Student: The target is a putative redox protein from Gammaproteobacteria: MSHEVAEGCVRVEEKIAPFTQQVTTFNHRWLADEPETLGGADEGPAPMEMVLAGLGACTSMTLRMYAKRKEWPLEKVTVNLRHEKGKPGADKRIVGETIHREIQLDGELSAEQRERLLEIANKCPVHRTLSNPELAISTELK

The starting minibinder is: QISPERVAIYLWLLRNYGSDPEALEEFLDDADPAEREAILRVAREYPQVRRYYEQLKEVFAKQ

Here is the predicted structure of the unmutated complex.
Amino acid sequence: MSHEVAEGCVRVEEKIAPFTQQVTTFNHRWLADEPETLGGADEGPAPMEMVLAGLGACTSMTLRMYAKRKEWPLEKVTVNLRHEKGKPGADKRIVGETIHREIQLDGELSAEQRERLLEIANKCPVHRTLSNPELAISTELK
Amino acid sequence: QISPERVAIYLWLLRNYGSDPEALEEFLDDADPAEREAILRVAREYPQVRRYYEQLKEVFAKQ
Repeated sequence: MSHEVAEGCVRVEEKIAPFTQQVTTFNHRWLADEPETLGGADEGPAPMEMVLAGLGACTSMTLRMYAKRKEWPLEKVTVNLRHEKGKPGADKRIVGETIHREIQLDGELSAEQRERLLEIANKCPVHRTLSNPELAISTELK
Repeated sequence: QISPERVAIYLWLLRNYGSDPEALEEFLDDADPAEREAILRVAREYPQVRRYYEQLKEVFAKQ
């Protein structure tokens, strides 16, 4: 099978202007869009929803891997996320922008185990990338 | 000796944390000597994570 997108890479192509996008990864495809109230076709998640989904999935997978390594009785992880837009501050930079992450852990876990899992959630790779002040976005026109 | 399940866990950890020594240290701060040896063996034996082997040795030396 030929792969048009390398592992770890993502291609986003306009499918139906202005909002419906074809998203392609090495092995998967889906649509992104906007809700109808914003003029979209609602054929897939909105951009920020995909960011939140990436963080939530990474959080859940990290907690699962830690619990598996420790052989702790983690039965289920549920992560609810929302994005709070900020407002201009005194210097006109946006302040107060927050991603809220609410984690539910099902299982016969002690209070100490739950506290440790919360610490581990803050170390998930996507969390560390998004919160890294050295993160750069490099842009090139082809 | 290392179960396939544990190999998968260690590969996942190394692929995701291998270039982040502080996160790796915190994730593995409770690993006992037998587990440390197992993770080191996976890092040495699997090409996709072999580049993290020396850093992992340094992380464990601090603990």

Tutor: All structures and outcomes here are computed predictions, with no experimental confirmation.

Student: Binder R6 bonds to target R69's backbone and E71, A23 rests on target R128, and E26 pairs with target K123. Does predicted binding survive R6Q/A23R/E26S intact?

Tutor: No, it weakens greatly. Q6 loses steady contact, while S26 hydrogen-bonds to target K123. R23 puts a positive charge beside target R128, so repulsion may contribute.

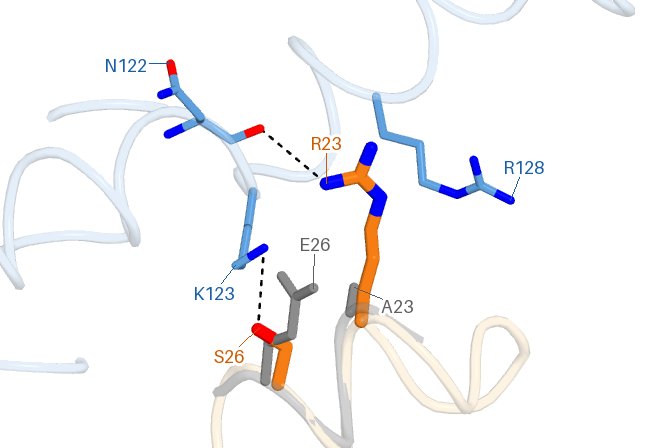
E26S and A23R near target N122, K123 and R128, with old side chains gray, new ones orange and target residues blue. These views use one predicted model apiece and draw its polar contacts as dashes; only those that persist from model to model count as bonds in the text.

Student: Binder E5 pairs with target K68, Y10 grazes target R69, and F27 lies against target Y66, R69 and I120. Is E5W/Y10L/F27E likely to make the binder stickier?

Tutor: No, likely far less sticky, and the model cannot place it reliably. Putting a charge where the hydrophobic ring sat is one plausible cause.

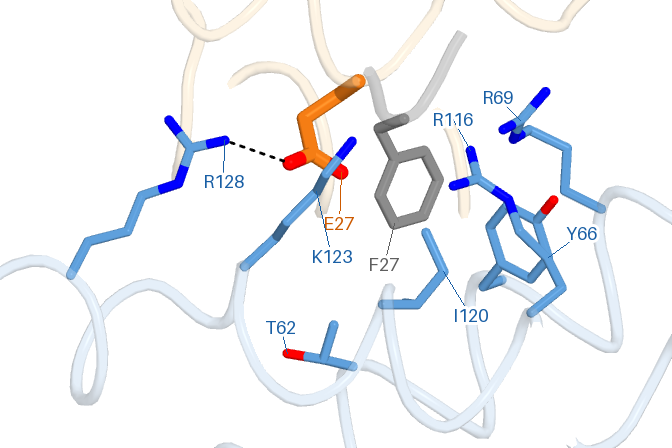
F27E with target residues including Y66, R69 and I120.

Student: Binder D20 pairs with target R128, E26 with target K123, and D30 with target R69 and K70. Does D20E/E26Q/D30W weaken predicted binding?

Tutor: Yes, severely, leaving no dependable pose. Removing two acids facing a basic surface may be responsible.

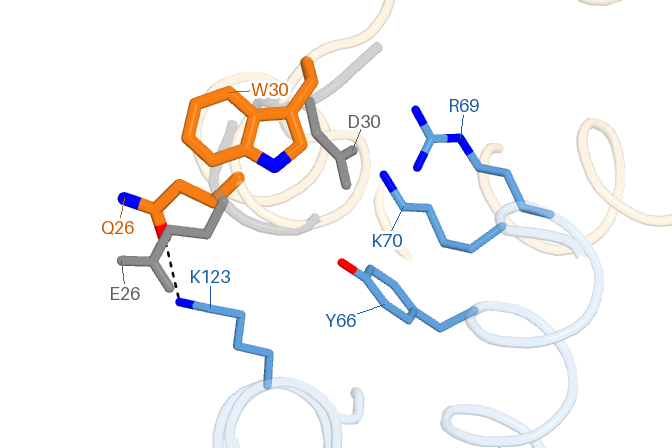
E26Q and D30W with target Y66, R69, K70 and K123.

Student: Binder Y17 touches target K123 and P125, while D30 and E35 both pair with target R69. Does Y17W/D30W/E35D weaken or strengthen the modelled association?

Tutor: It weakens it greatly. W17 meets target C124 and P125, and D35 keeps its salt bridge, but W30 only brushes target Y66 and K70. Binder R6 and F27 also lose hydrogen bonds to target R69, suggesting a disturbed polar network.

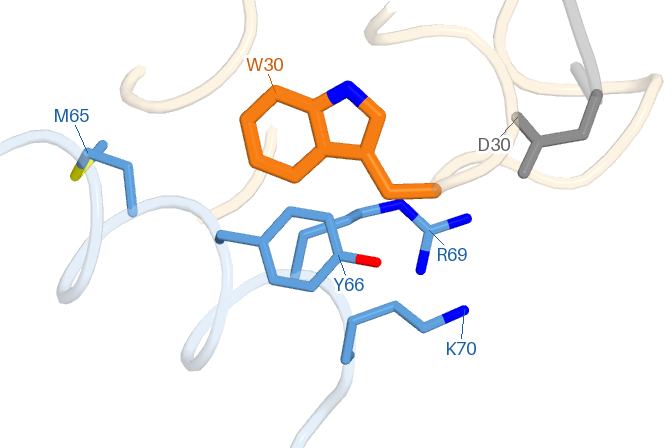
D30W near target Y66, R69 and K70, with the old binder laid onto the new pose.

Student: Binder Y17 and E26 both bond to target K123, and loop residue A31 grazes target R69. Does Y17M/E26A/A31P give better predicted affinity than the running best, still the starting design?

Tutor: Yes, far better, and this mutant becomes the running best. M17 rests on target P125, A26 still touches target K123 and bonds through its backbone to target R116, and P31 stays peripheral. Binder E22 takes over the salt bridge to target K123. Proline may stiffen the loop, where D29 now engages target Y66, R69 and K70 in place of D30, but no substitution can be credited alone.

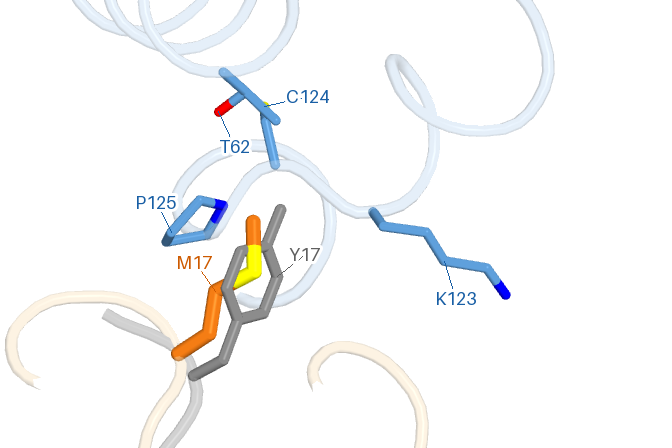
Y17M with target T62, K123, C124 and P125.

Student: Binder R6 bonds to target R69, F27 touches target M65, Y66 and R69, and D29 pairs with target R69, K70 and R116. Does predicted binding survive R6N/F27L/D29E intact?

Tutor: No, it weakens. N6 disengages, L27 shifts toward target I120 and K123, and E29 keeps its salt bridge only with target R116. The longer acid may fit this basic cluster poorly.

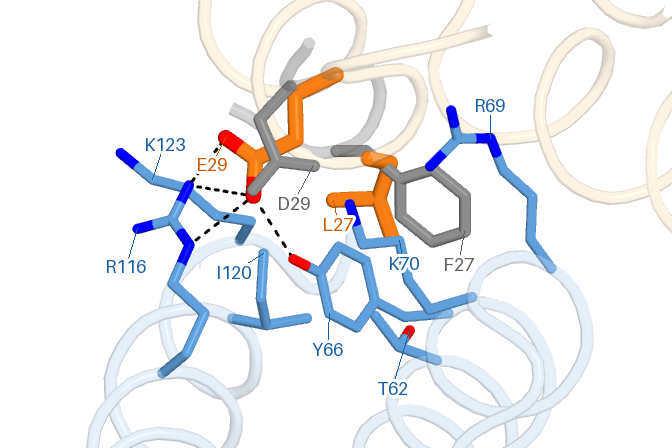
F27L and D29E with target residues including Y66, R69 and R116.

Student: Binder F27, D29 and E35 all engage target R69. Is F27W/D29E/E35Q likely to make the binder stickier?

Tutor: No, likely much less sticky, with no trustworthy pose. A bulkier ring, longer acid and missing charge could together disrupt the fit around that arginine.

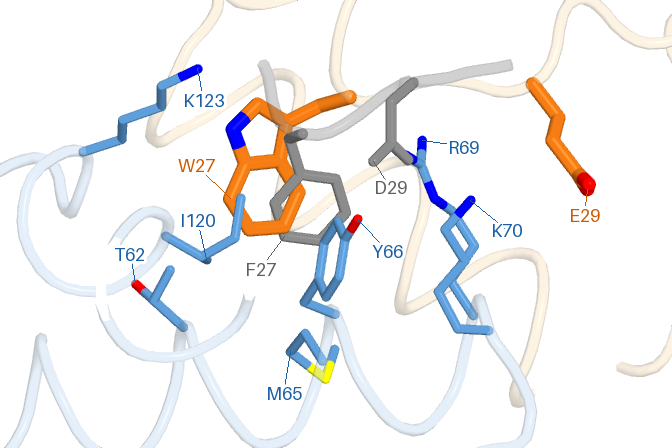
F27W and D29E with target residues including Y66, R69 and K70.

Student: Binder R6, L28 and E35 contact target R69 from separate helices. Does R6L/L28F/E35Y weaken predicted binding?

Tutor: Yes, greatly. F28 still touches target R69, but L6 loses contact and Y35 barely reaches it. Nonpolar bulk probably cannot replace the lost hydrogen bond and salt bridge.

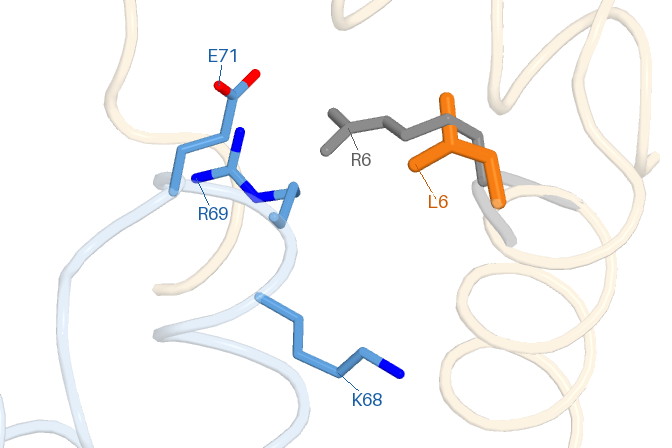
R6L with target K68, R69 and E71.

Student: Binder I9 touches target K68 and R69, A26 touches target K123 and R116, and E35 pairs with target R69. Does I9V/A26D/E35I weaken or strengthen the modelled association?

Tutor: It weakens it sharply. V9 meets target M65 and K68, and I35 disengages. D26 pairs with target K123, but binder E22 loses that pairing and the backbone bond to target R116 disappears, so the added acid seems poor compensation.

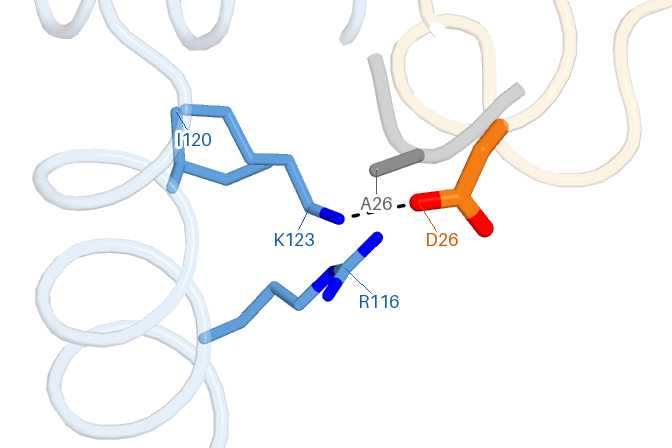
A26D with target R116, I120 and K123.

Student: Binder I9 lies against target K68 and R69, M17 against target P125, and A26 against target K123. Does I9T/M17L/A26V give better predicted affinity than the running best?

Tutor: No, poorer affinity. L17 and V26 keep their partners, while T9 trades target K68 for M65. Binder F27 moves from target M65 and R69 toward T62 and I120, so altered packing may be the cost.

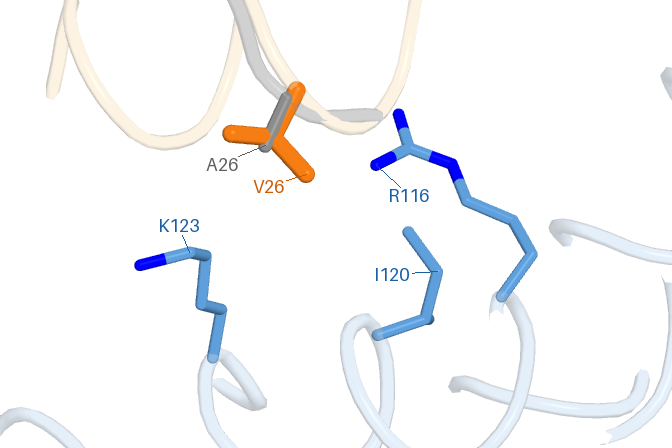
A26V with target R116, I120 and K123.

Student: Binder R6, F27 and L28 all lean on target R69. Does predicted binding survive R6F/F27A/L28W intact?

Tutor: No, it weakens severely, and the binder's placement becomes uncertain. Alanine probably leaves a gap beside target M65 and Y66 that aromatics elsewhere cannot fill.

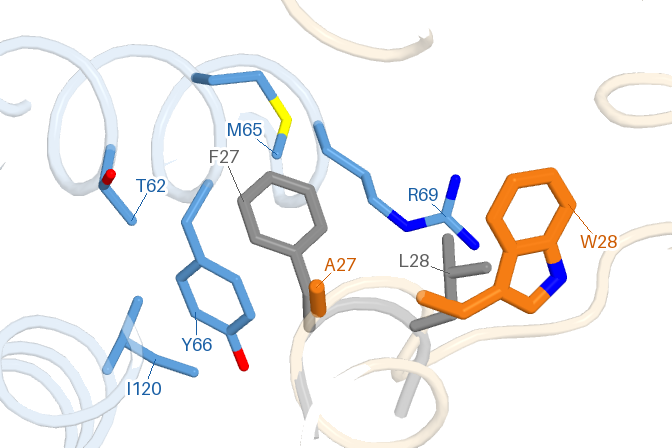
F27A and L28W with target residues including M65, Y66 and R69.

Student: Binder E22 pairs with target K123 and R128, L28 touches target R69, and D29 pairs with target R69, K70 and R116. Is E22R/L28I/D29G likely to make the binder stickier?

Tutor: No, likely far less sticky. I28 bonds through its backbone to target R69, but R22 only skims target R128 and G29 loses contact. Stripping acids from both basic patches is the likely cause.

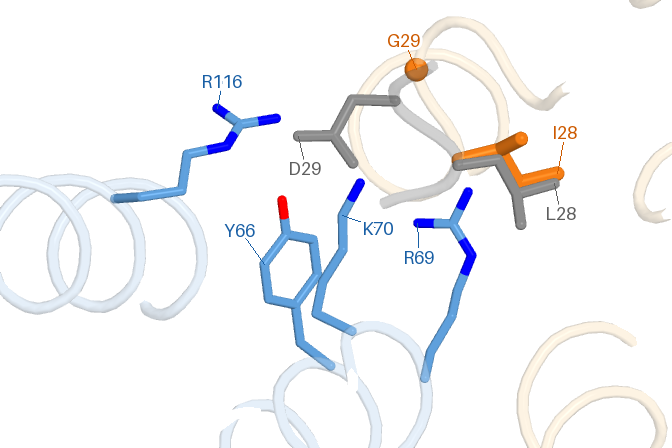
D29G and L28I with target Y66, R69, K70 and R116.

Student: Binder D20 pairs with target R128, F27 touches target M65, Y66 and R69, and E35 pairs with target R69. Does D20T/F27Y/E35D weaken predicted binding?

Tutor: Yes, greatly. Y27 hydrogen-bonds to the backbone of target T62 and Y66, and D35 keeps its bridge. However, T20 hardly reaches target R128 and binder E22 loses its salt bridges, which may outweigh the new bonds.

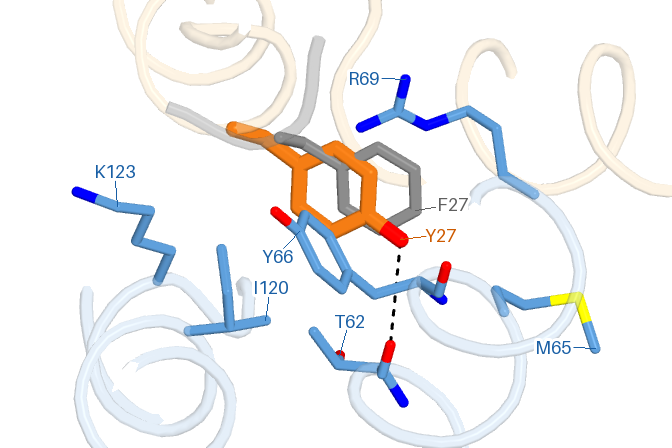
F27Y with target residues including T62, Y66 and I120.

Student: At those same positions, facing target R128, Y66 and R69, does D20T/F27Q/E35V weaken or strengthen the modelled association?

Tutor: It weakens it greatly, and no reliable pose emerges. Losing two acids and the ring plausibly costs both charge pairing and hydrophobic burial.

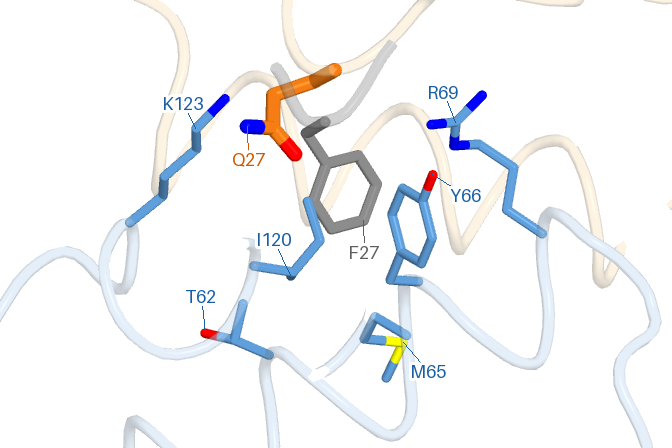
F27Q with target residues including M65, Y66 and R69.

Student: Binder R6 and D29 bond to target R69, while A23 grazes target K123 and R128. Does R6V/A23R/D29Q give better predicted affinity than the running best?

Tutor: No, far poorer, with the pose unresolved. Neutralizing D29 and adding arginine near target R128 probably suit this positive surface badly.

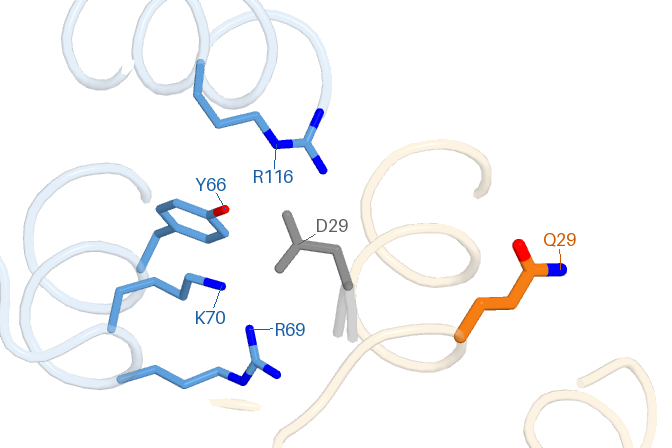
D29Q near target Y66, R69, K70 and R116, with the mutant laid onto the earlier design's pose.

Student: Binder R6 bonds to target R69's backbone, R15 has no steady partner, and E22 pairs with target K123 and R128. Does predicted binding survive R6W/R15K/E22Y intact?

Tutor: No, it weakens greatly. W6 lies against target R69 and E71 without the hydrogen bond, K15 stays free, and Y22 merely brushes target R128. The lost salt bridges probably contribute.

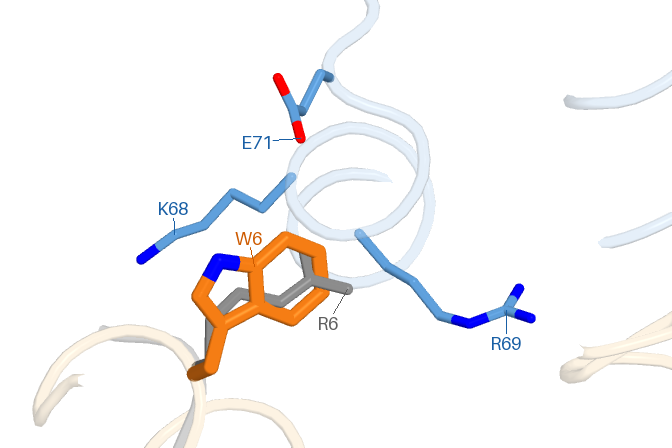
R6W with target K68, R69 and E71.

Student: Binder R6 bonds to target R69, D30 just grazes it, and R15 is unengaged. Is R6Y/R15H/D30E likely to make the binder stickier?

Tutor: No, likely less sticky. Y6 keeps the backbone bond and hydrogen-bonds to target E71, E30 pairs with target K70, and H15 stays free. These contacts do not explain the decline.

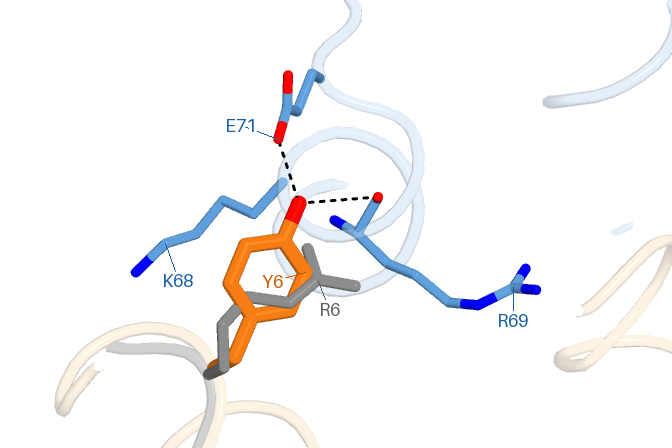
R6Y with target K68, R69 and E71.

Student: Binder L13, E25 and K57, in the first, second and fourth helices, lack steady target contacts. Does L13A/E25A/K57E weaken predicted binding?

Tutor: No, it strengthens it, and this mutant becomes the running best. The new residues also lack steady contacts. Binder R6 regains its bridge to target E71 and I9 reaches target M65, while some packing against target R69 and R128 disappears. The benefit seems indirect, and its cause is unclear.

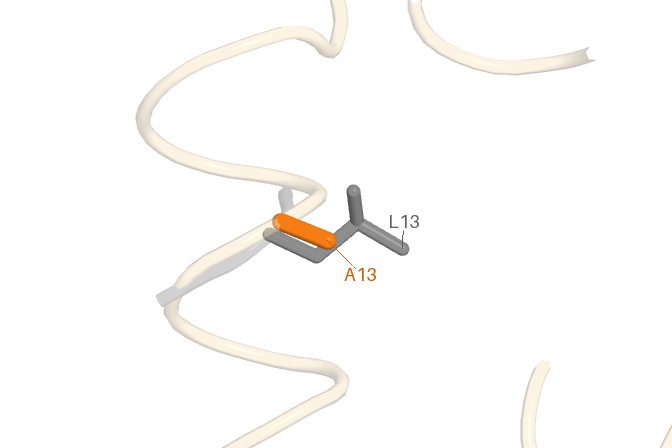
L13A, with no target residue close enough to draw.

Student: Binder A8, N16 and P31 lightly touch target M65, P125 and R69, respectively. Does A8P/N16Q/P31L weaken or strengthen the modelled association?

Tutor: It weakens it, although Q16 settles against target P125 while P8 and L31 stay peripheral. Proline may distort the first helix, and removing it from the loop may add flexibility.

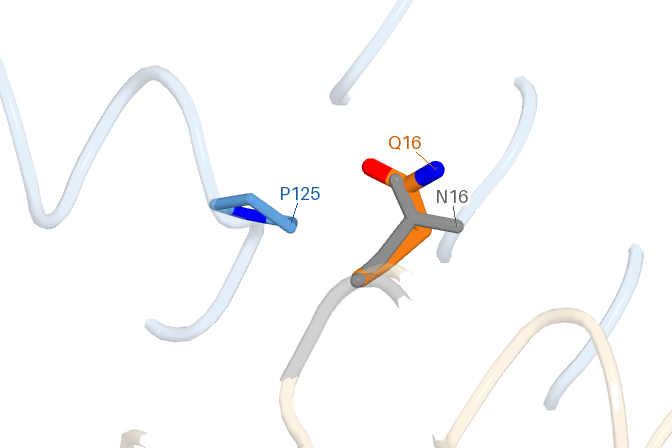
N16Q with target P125.

Student: Which design is best overall?

Tutor: The one carrying Y17M/E26A/A31P and L13A/E25A/K57E, predicted to bind far better than the start: QISPERVAIYLWALRNMGSDPEALAAFLDDPDPAEREAILRVAREYPQVRRYYEQLEEVFAKQ

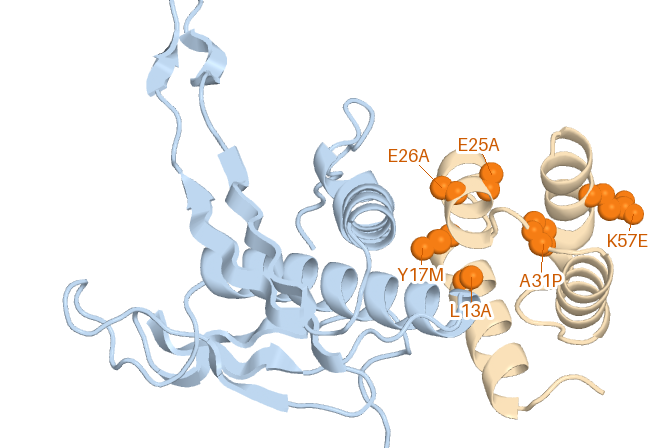
The final complex, target pale blue and binder pale orange, with side chains that differ from the start as orange spheres.

Student: What does this target want from a binder?

Tutor: The predictions favor acids around a hydrophobic center. Binder D20 and E22 pair with target R128, E22 also with target K123, D29 with target R69, K70 and R116, and E35 with target R69. Binder R6 supplies a positive charge for target E71 and bonds to target R69's backbone.

In the center, they favor phenylalanine at binder position 27, against target M65 and Y66. Binder I9 and W12 also cover target M65, though W12 is never varied. Nonpolar M17 meets target P125, and small A26 sits beside target K123.

They disfavor removing those acids, lengthening D29, replacing R6 or F27, and placing arginine at binder position 22 or 23 or proline in the first helix. Because every mutant combines substitutions, each preference remains an inference.